Biochemist: A tryptophan stands out on a helix near the start of this target, among leucines and methionines. The protein is regenerating family member 3 alpha from Rhinopithecus, and the binder is a 76-residue minibinder.

Target: MLPPMALPSISWMLLSCLMLLSQVQGEEPQEELPSARIRCPKGSKAYGSHCYALFLSPKSWMDADLACQKRPSGNLVSVLNGAEGSFVSSLVKSISNSYSYVWIGLHDPTQGTELNGDGWEWSSTDVINYFAWERNPSTISNPGHCAGLSRSTGFLKWKDYNCDARLPYVCKFTD

Starting design: NYKFLAELYEDLYEIALDNYLEFRDYYYEVKREKAKGGGDDKKEIAELKEELKEMKAQYQFFFRQYEKYERLVAAQ

Predicted complex (target, then binder):
């Protein structure tokens, strides 16, 4: 299926071809190293099959997610269950008192157009089956359209927030 | 040789990232228009989402190639 924009579809095709050619002209690109345990870079911590890293240099939600995307399969952290939420909370507890929130990968790109909070999604595209809102943004008359971990809840609950605010953030990626 | 490849993959990464961001903006626009119009084809949204995932994988691949050759340059 072609993308809706003609210019991106031509560029997409050319880049796909270059990606395949890179594999041919490069060295042996096979990095099939079986490992029983995930190895995470210094400054990050392993949990399950992923690596998690806290970054203290504040960024807007969008810039934070782009920074996380530079890592393998990287995005701002998705929190898919309570155990993962507890782990992420423990990771961020050292953050300075000057920040009441830490960015996670939850945002509403429809900006409230989808009723009942149905527009909220993880930037990672993980399915939302776990909810930890401090207060459900669908009950707020003028909610922010991005979400962070709330210090007042021990960084266990989520708060809708202005996407342009500059906050520390957590990346989730693979090794 | 490695420095040239690093610069090439950095350029390819930037192009692929720009394409991804442009398509992502379109994808969000379609989602907003669907919400306003009262239910468009869910199949179309799912197809666009899958294409967006592929574009993300593409720009991440070029970035990893860039990092690889940057390390090889440093090792010389």
């Amino acid at each position: 299926m072609l993308p809706p924009m003609a210019l991106p579809s031509i560029s997409w095709m050319l880049l796909s071809c270059l990606m395949l050619l890179s594999q041919v002209q490069g060295e042996e690109p096979q990095e099939e190293l079986p490992s029983a345990r995930i190895r995470c870079p210094k400054g990050s911590k392993a949990y399950g099959s992923h690596c998690y890293a806290l970054f203290l240099s504040p960024k807007s939600w969008m810039d934070a997610d782009l920074a996380c995307q530079k890592r393998p399969s990287g995005n701002l952290v998705s929190v898919l269950n309570g155990a993962e939420g507890s782990f992420v909370s423990s990771l961020v507890k050292s953050i300075s008192n000057s920040y009441s929130y830490v960015w996670i990968g939850l945002h509403d790109p429809t900006q409230g157009t989808e009723l009942n909070g149905d527009g909220w999604e993880w930037s990672s595209t993980d399915v939302i089956n776990y909810f930890a809102w401090e207060r459900n943004p669908s009950t707020i008359s003028n909610p922010g359209h991005c979400a962070g971990l709330s210090r007042s809840t021990g960084f266990l609950k989520w708060k809708d927030y202005n996407c342009d605010a500059r906050l520390p953030y957590v990346c989730k990626f693979t090794d | 040789n490695y420095k040239f490849l690093a610069e090439l993959y950095e350029d390819l990464y930037e192009i692929a990232l720009d394409n991804y961001l442009e398509f992502r903006d379109y994808y969000y626009e379609v989602k907003r228009e669907k919400a306003k119009g009262g239910g468009d084809d869910k199949k179309e949204i799912a197809e666009l989402k899958e294409e967006l995932k592929e574009m993300k994988a593409q720009y991440q691949f070029f970035f990893r190639q860039y990092e690889k050759y940057e390390r090889l340059v440093a090792a010389q």

Structural biologist: The complexes we discuss are computer models, and every binding outcome is a prediction drawn from them, not a measurement.

Biochemist: Take the binder's Glu51, on its second helix, which has no steady contact with the target. Is Glu51→Phe predicted to be good or bad for binding?

Structural biologist: Neither, so the starting design stays. The variant can't be placed on the target with confidence, so I can't say what the ring touches.

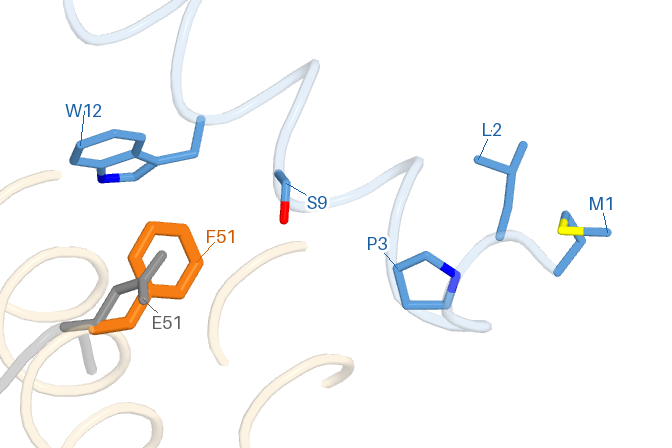
Glu51→Phe near the target's Met1, Leu2, Pro3, Ser9 and Trp12, with the old side chain gray, the new one orange and target residues blue. Throughout, dashed lines are the polar contacts of just the one model drawn; some don't hold up in repeat predictions, and the text doesn't count them.

Biochemist: Tyr28, on the binder's first helix, hydrogen-bonds to the target's His107 and rests against it and Pro109. Does Tyr28→Leu lose or gain predicted affinity relative to the starting design?

Structural biologist: It loses affinity in the prediction. Its pose is uncertain, but leucine has neither the hydroxyl nor the flat ring, and either could matter.

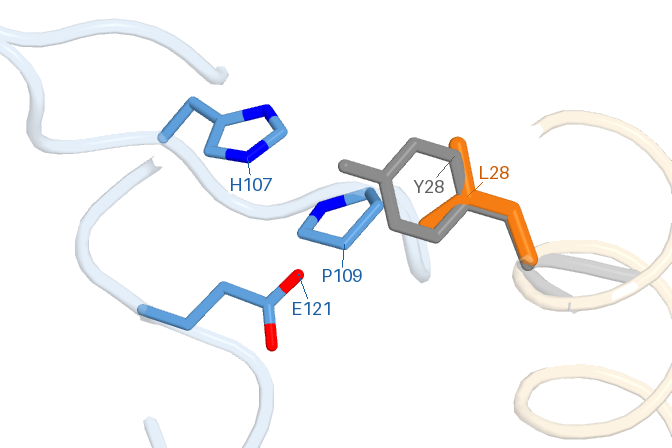
Tyr28→Leu laid onto the earlier design's pose, with the target's His107, Pro109 and Glu121.

Biochemist: At the same tyrosine, does Tyr28→Glu favour binding in the model or disfavour it?

Structural biologist: Disfavours it, and again no pose is reliable. Glutamate can accept a hydrogen bond, so polarity alone seems insufficient. Both replacements give up the aromatic ring, which may be what suits the target's histidine and proline.

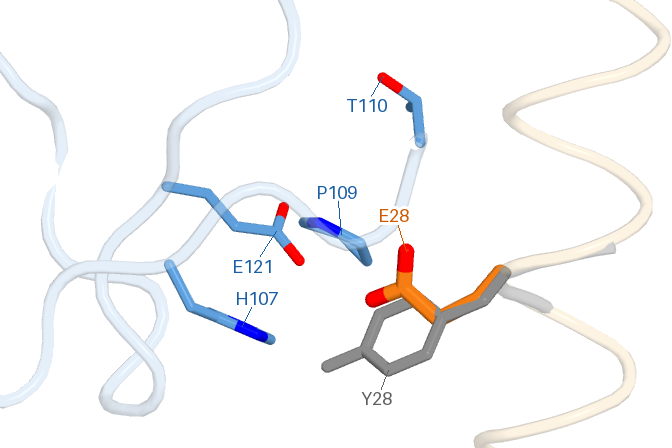
Tyr28→Glu laid onto the earlier design's pose, with the target's His107, Pro109, Thr110 and Glu121.

Biochemist: Tyr20, on the binder's first helix, only grazes the target's Gln69. My claim is that Tyr20→Gln and the starting design are predicted to bind about equally. True or false?

Structural biologist: False; the variant is predicted to bind far better and becomes the best design so far. Gln20 hydrogen-bonds to Gln69, and a flexible amide probably suits that polar partner better than a bulky ring. The binder's Tyr27 also gains a hydrogen bond to the target's Glu121. Meanwhile the binder's Tyr28, Lys56 and Tyr59 lose theirs to His107, Asn75 and Gln69 respectively, so the benefit may involve a wider adjustment.

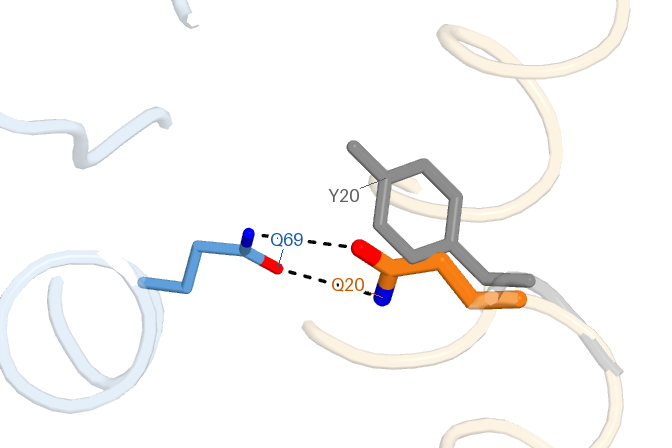
Tyr20→Gln with the target's Gln69.

Biochemist: With Gln20 carried forward, consider Leu17 on the same binder helix, which just brushes the target's Leu66. Is Leu17→Ala good or bad for predicted binding?

Structural biologist: Good, by a large margin, and this is now the best design so far. Ala17 sits against Leu66. The binder's Leu21 also meets the target's Met62 and Leu66, and its Tyr27 reaches Pro109. I infer that the smaller side chain lets the helix settle against this hydrophobic patch. The binder's Tyr28 and Lys56 also have their bonds to His107 and Asn75 again in this model.

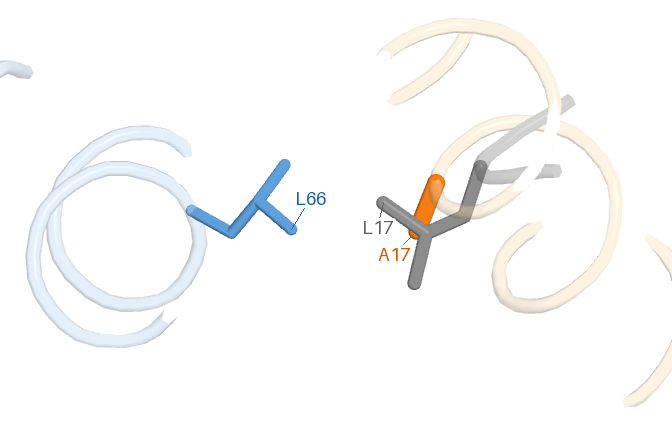
Leu17→Ala with the target's Leu66.

Biochemist: So we now carry Ala17 and Gln20. Tyr59, on the binder's second helix, lies against the target's Leu66, Gln69 and Lys70 and hydrogen-bonds to the Leu66 backbone. Should we expect Tyr59→Phe to lose or gain affinity against the best design so far?

Structural biologist: Expect a large loss. The ring keeps those neighbours, but without the hydroxyl the backbone bond is gone. On the other helix, the binder's Tyr27 and Tyr28 lose their bonds to the target's Glu121 and His107. The hydroxyl may help hold the whole binder in register.

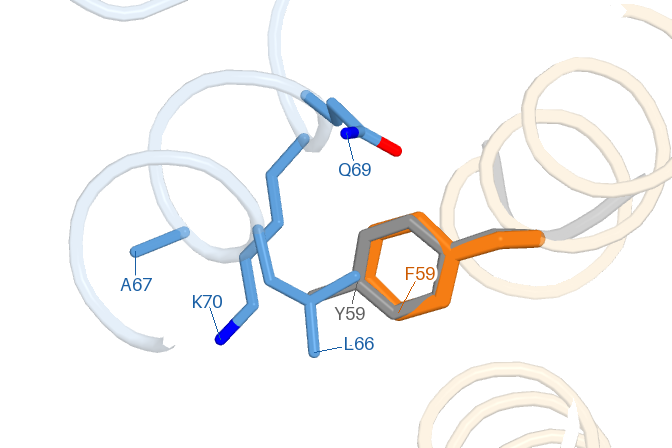
Tyr59→Phe with the target's Leu66, Ala67, Gln69 and Lys70.

Biochemist: The binder's Ala17 rests on the target's Leu66. Does Ala17→Ile favour or disfavour modelled binding?

Structural biologist: Disfavours it strongly, so alanine stays. Ile17 makes only glancing contact with Leu66, and the binder's Tyr27 loses its hold on the target's Pro109 and Glu121. Leucine and isoleucine both fare much worse than alanine here, which suggests there is little room, however hydrophobic the partner.

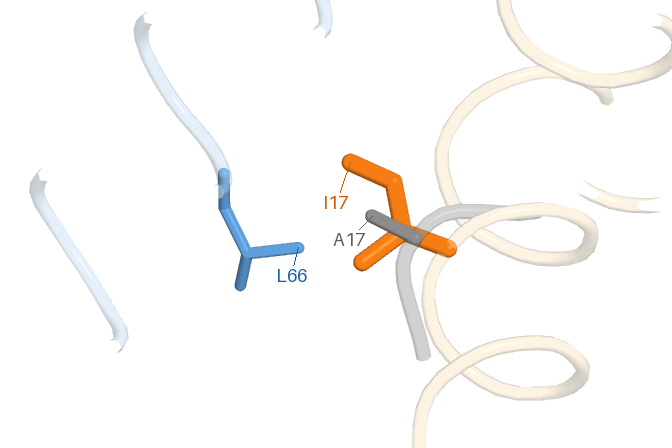
Ala17→Ile with the target's Leu66.

Biochemist: In the best design so far, Tyr28 touches the target's Met62, His107 and Pro109 and hydrogen-bonds to His107. I claim Tyr28→Leu leaves predicted binding about equal in this background. True or false?

Structural biologist: False; the variant is predicted to bind far worse. Leu28 keeps only Pro109, and further along the helix the binder's Ala35 leaves the target's Thr110 and Thr113. Tyrosine seems to bridge the Met62 helix and the His107 strand in a way the shorter leucine can't.

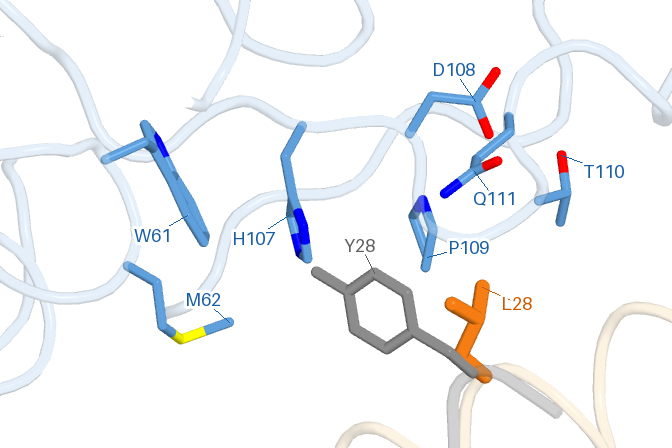
Tyr28→Leu with the target's Trp61, Met62, His107, Pro109 and Thr110.

Biochemist: Arg24, on the binder's first helix, leans on the target's Met62 and forms a salt bridge with Asp65. Good or bad for binding in the model: Arg24→Phe?

Structural biologist: Bad. Phe24 keeps Met62 and adds the target's His107, but it can't pair with Asp65. Arginine offers both a hydrocarbon stem and a charged tip, and the extra ring contact apparently doesn't repay the lost charge.

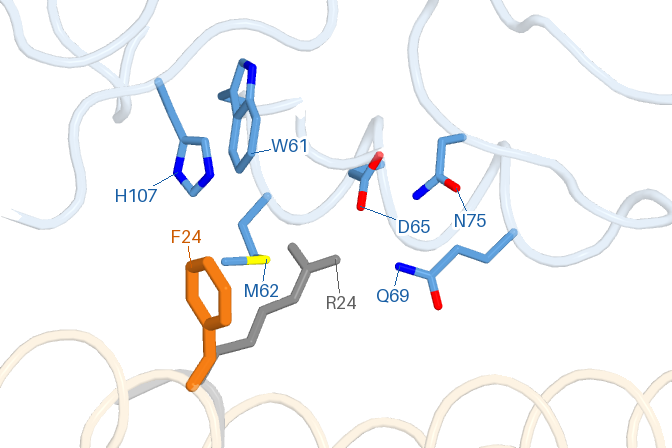
Arg24→Phe with the target's Met62, Asp65 and His107.

Biochemist: Lys56, on the binder's second helix, lies along the target's Gln69 and Ser73 and hydrogen-bonds to Asn75 and the Gly74 backbone. Does Lys56→Arg lose or gain predicted affinity?

Structural biologist: It loses a great deal in the prediction. Arg56 still touches Gln69 but leaves Ser73, Gly74 and Asn75, bonding instead to the backbone of the target's Ser123. The charge is unchanged, so shape is the likely issue: the broad guanidinium group may not fit where lysine's compact tip does.

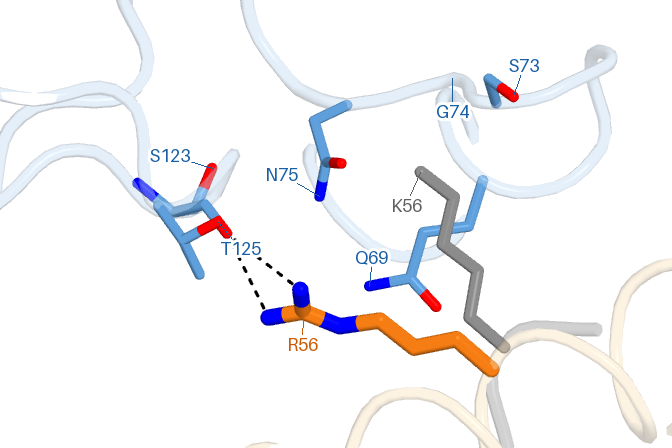
Lys56→Arg with the target's Gln69, Ser73, Gly74, Asn75 and Ser123.

Biochemist: Phe23, on the binder's first helix, has no stable target contact. Do the predictions have Phe23→Tyr favouring binding or disfavouring it?

Structural biologist: Neither, it seems, so phenylalanine stays. Tyr23 touches the target's Pro8 and hydrogen-bonds to Ser9. That bond may be too exposed to gain much over bonding with water.

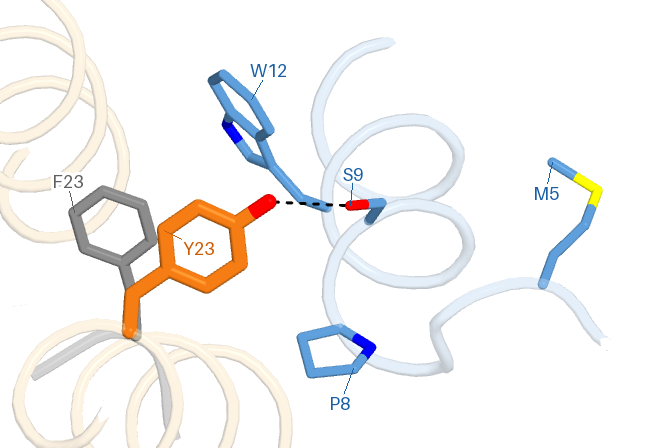
Phe23→Tyr with the target's Met5, Pro8, Ser9 and Trp12.

Biochemist: The binder's Glu33, later in that helix, also lacks a steady partner. Suppose I say Glu33→Phe and the best design so far should bind about equally. True or false?

Structural biologist: False; the variant is expected to bind worse. Phe33 reaches the target's Met1, Leu2 and Pro3, while the binder's Tyr27 and Tyr28 lose their bonds to Glu121 and His107. Catching a probably mobile chain end may draw the helix away from more useful partners.

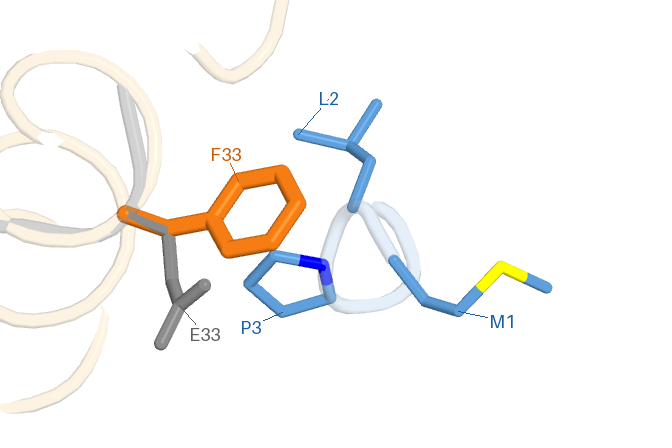
Glu33→Phe with the target's Met1, Leu2 and Pro3.

Biochemist: Leu12, early in the binder's first helix, skims the target's Leu15 and Leu18. Is Leu12→Met good or bad for computed binding?

Structural biologist: Neither, and leucine stays. The longer, more flexible Met12 makes fuller contact with both target leucines, but the contacts don't explain why that brings no benefit.

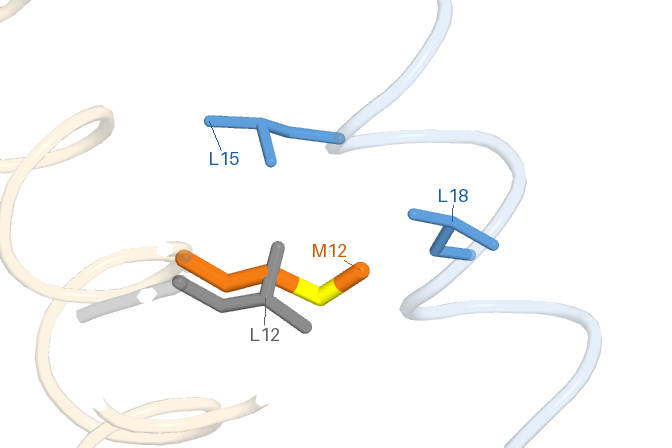
Leu12→Met with the target's Leu15 and Leu18.

Biochemist: Return to the binder's Lys56, beside the target's Gln69 and Ser73 and bonded to Gly74 and Asn75. Does Lys56→Tyr lose or gain affinity in the model?

Structural biologist: The model predicts a large loss. Tyr56 keeps Gln69, Ser73 and the Gly74 backbone bond, but loses Asn75 along with the positive charge. The binder's Leu21 also leaves the target's Met62. Arginine and tyrosine both have bulkier ends and both miss Asn75, so I infer that this loop prefers a slender amine.

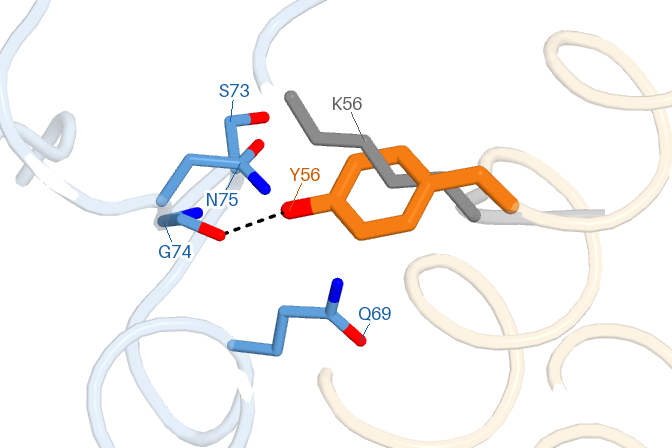
Lys56→Tyr with the target's Gln69, Ser73, Gly74 and Asn75.

Biochemist: In the best design so far, Glu51 only lightly touches the target's Trp12. Does Glu51→Ile favour or disfavour predicted binding?

Structural biologist: Neither, it seems, so glutamate stays. Ile51 does settle against Trp12, a reasonable hydrophobic pairing. But phenylalanine made no clear difference in the starting design either, so this position probably contributes little.

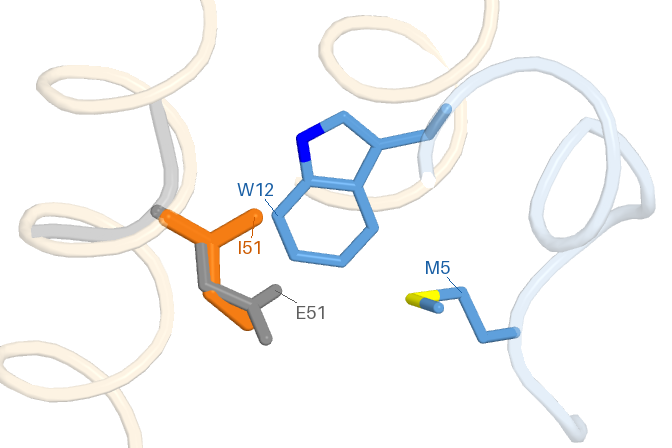
Glu51→Ile with the target's Met5 and Trp12.

Biochemist: Which design comes out best overall?

Structural biologist: The one carrying Leu17→Ala and Tyr20→Gln. It is predicted to bind far better than the starting design, and its interface is modelled with confidence.

Final design: NYKFLAELYEDLYEIAADNQLEFRDYYYEVKREKAKGGGDDKKEIAELKEELKEMKAQYQFFFRQYEKYERLVAAQ

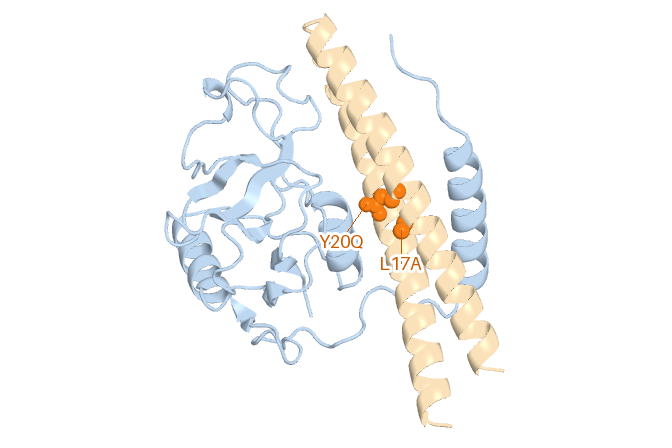
The whole final complex, with the target pale blue, the binder pale orange and the side chains that differ from the start as orange spheres.

Biochemist: What does this target want from a binder, then?

Structural biologist: The predictions favour a close fit to the target helix running from Met62 to Lys70. On the binder, that means a small residue at 17 facing Leu66, glutamine at 20 for Gln69, arginine at 24 for Met62 and Asp65, and tyrosine at 59, whose hydroxyl reaches the Leu66 backbone. To either side, they favour tyrosine at 28 against the target's His107 and Pro109, and lysine at 56 for its Gly74 and Asn75.

The binder's Leu21 and Tyr27 support that surface, while its Ile15, Met55, Gln58, Phe61 and Phe62 cover the target's Trp12, Leu15 and Met19, though no trial tests those binder positions.

The predictions argue against bulk at binder position 17, a bulkier tip at 56, losing the charge at 24 or the hydroxyl at 59, leucine or glutamate at 28, and phenylalanine at 33. Added contacts from 12, 23 and 51 bring no predicted gain, so touching more of this target seems to matter less than fitting it closely.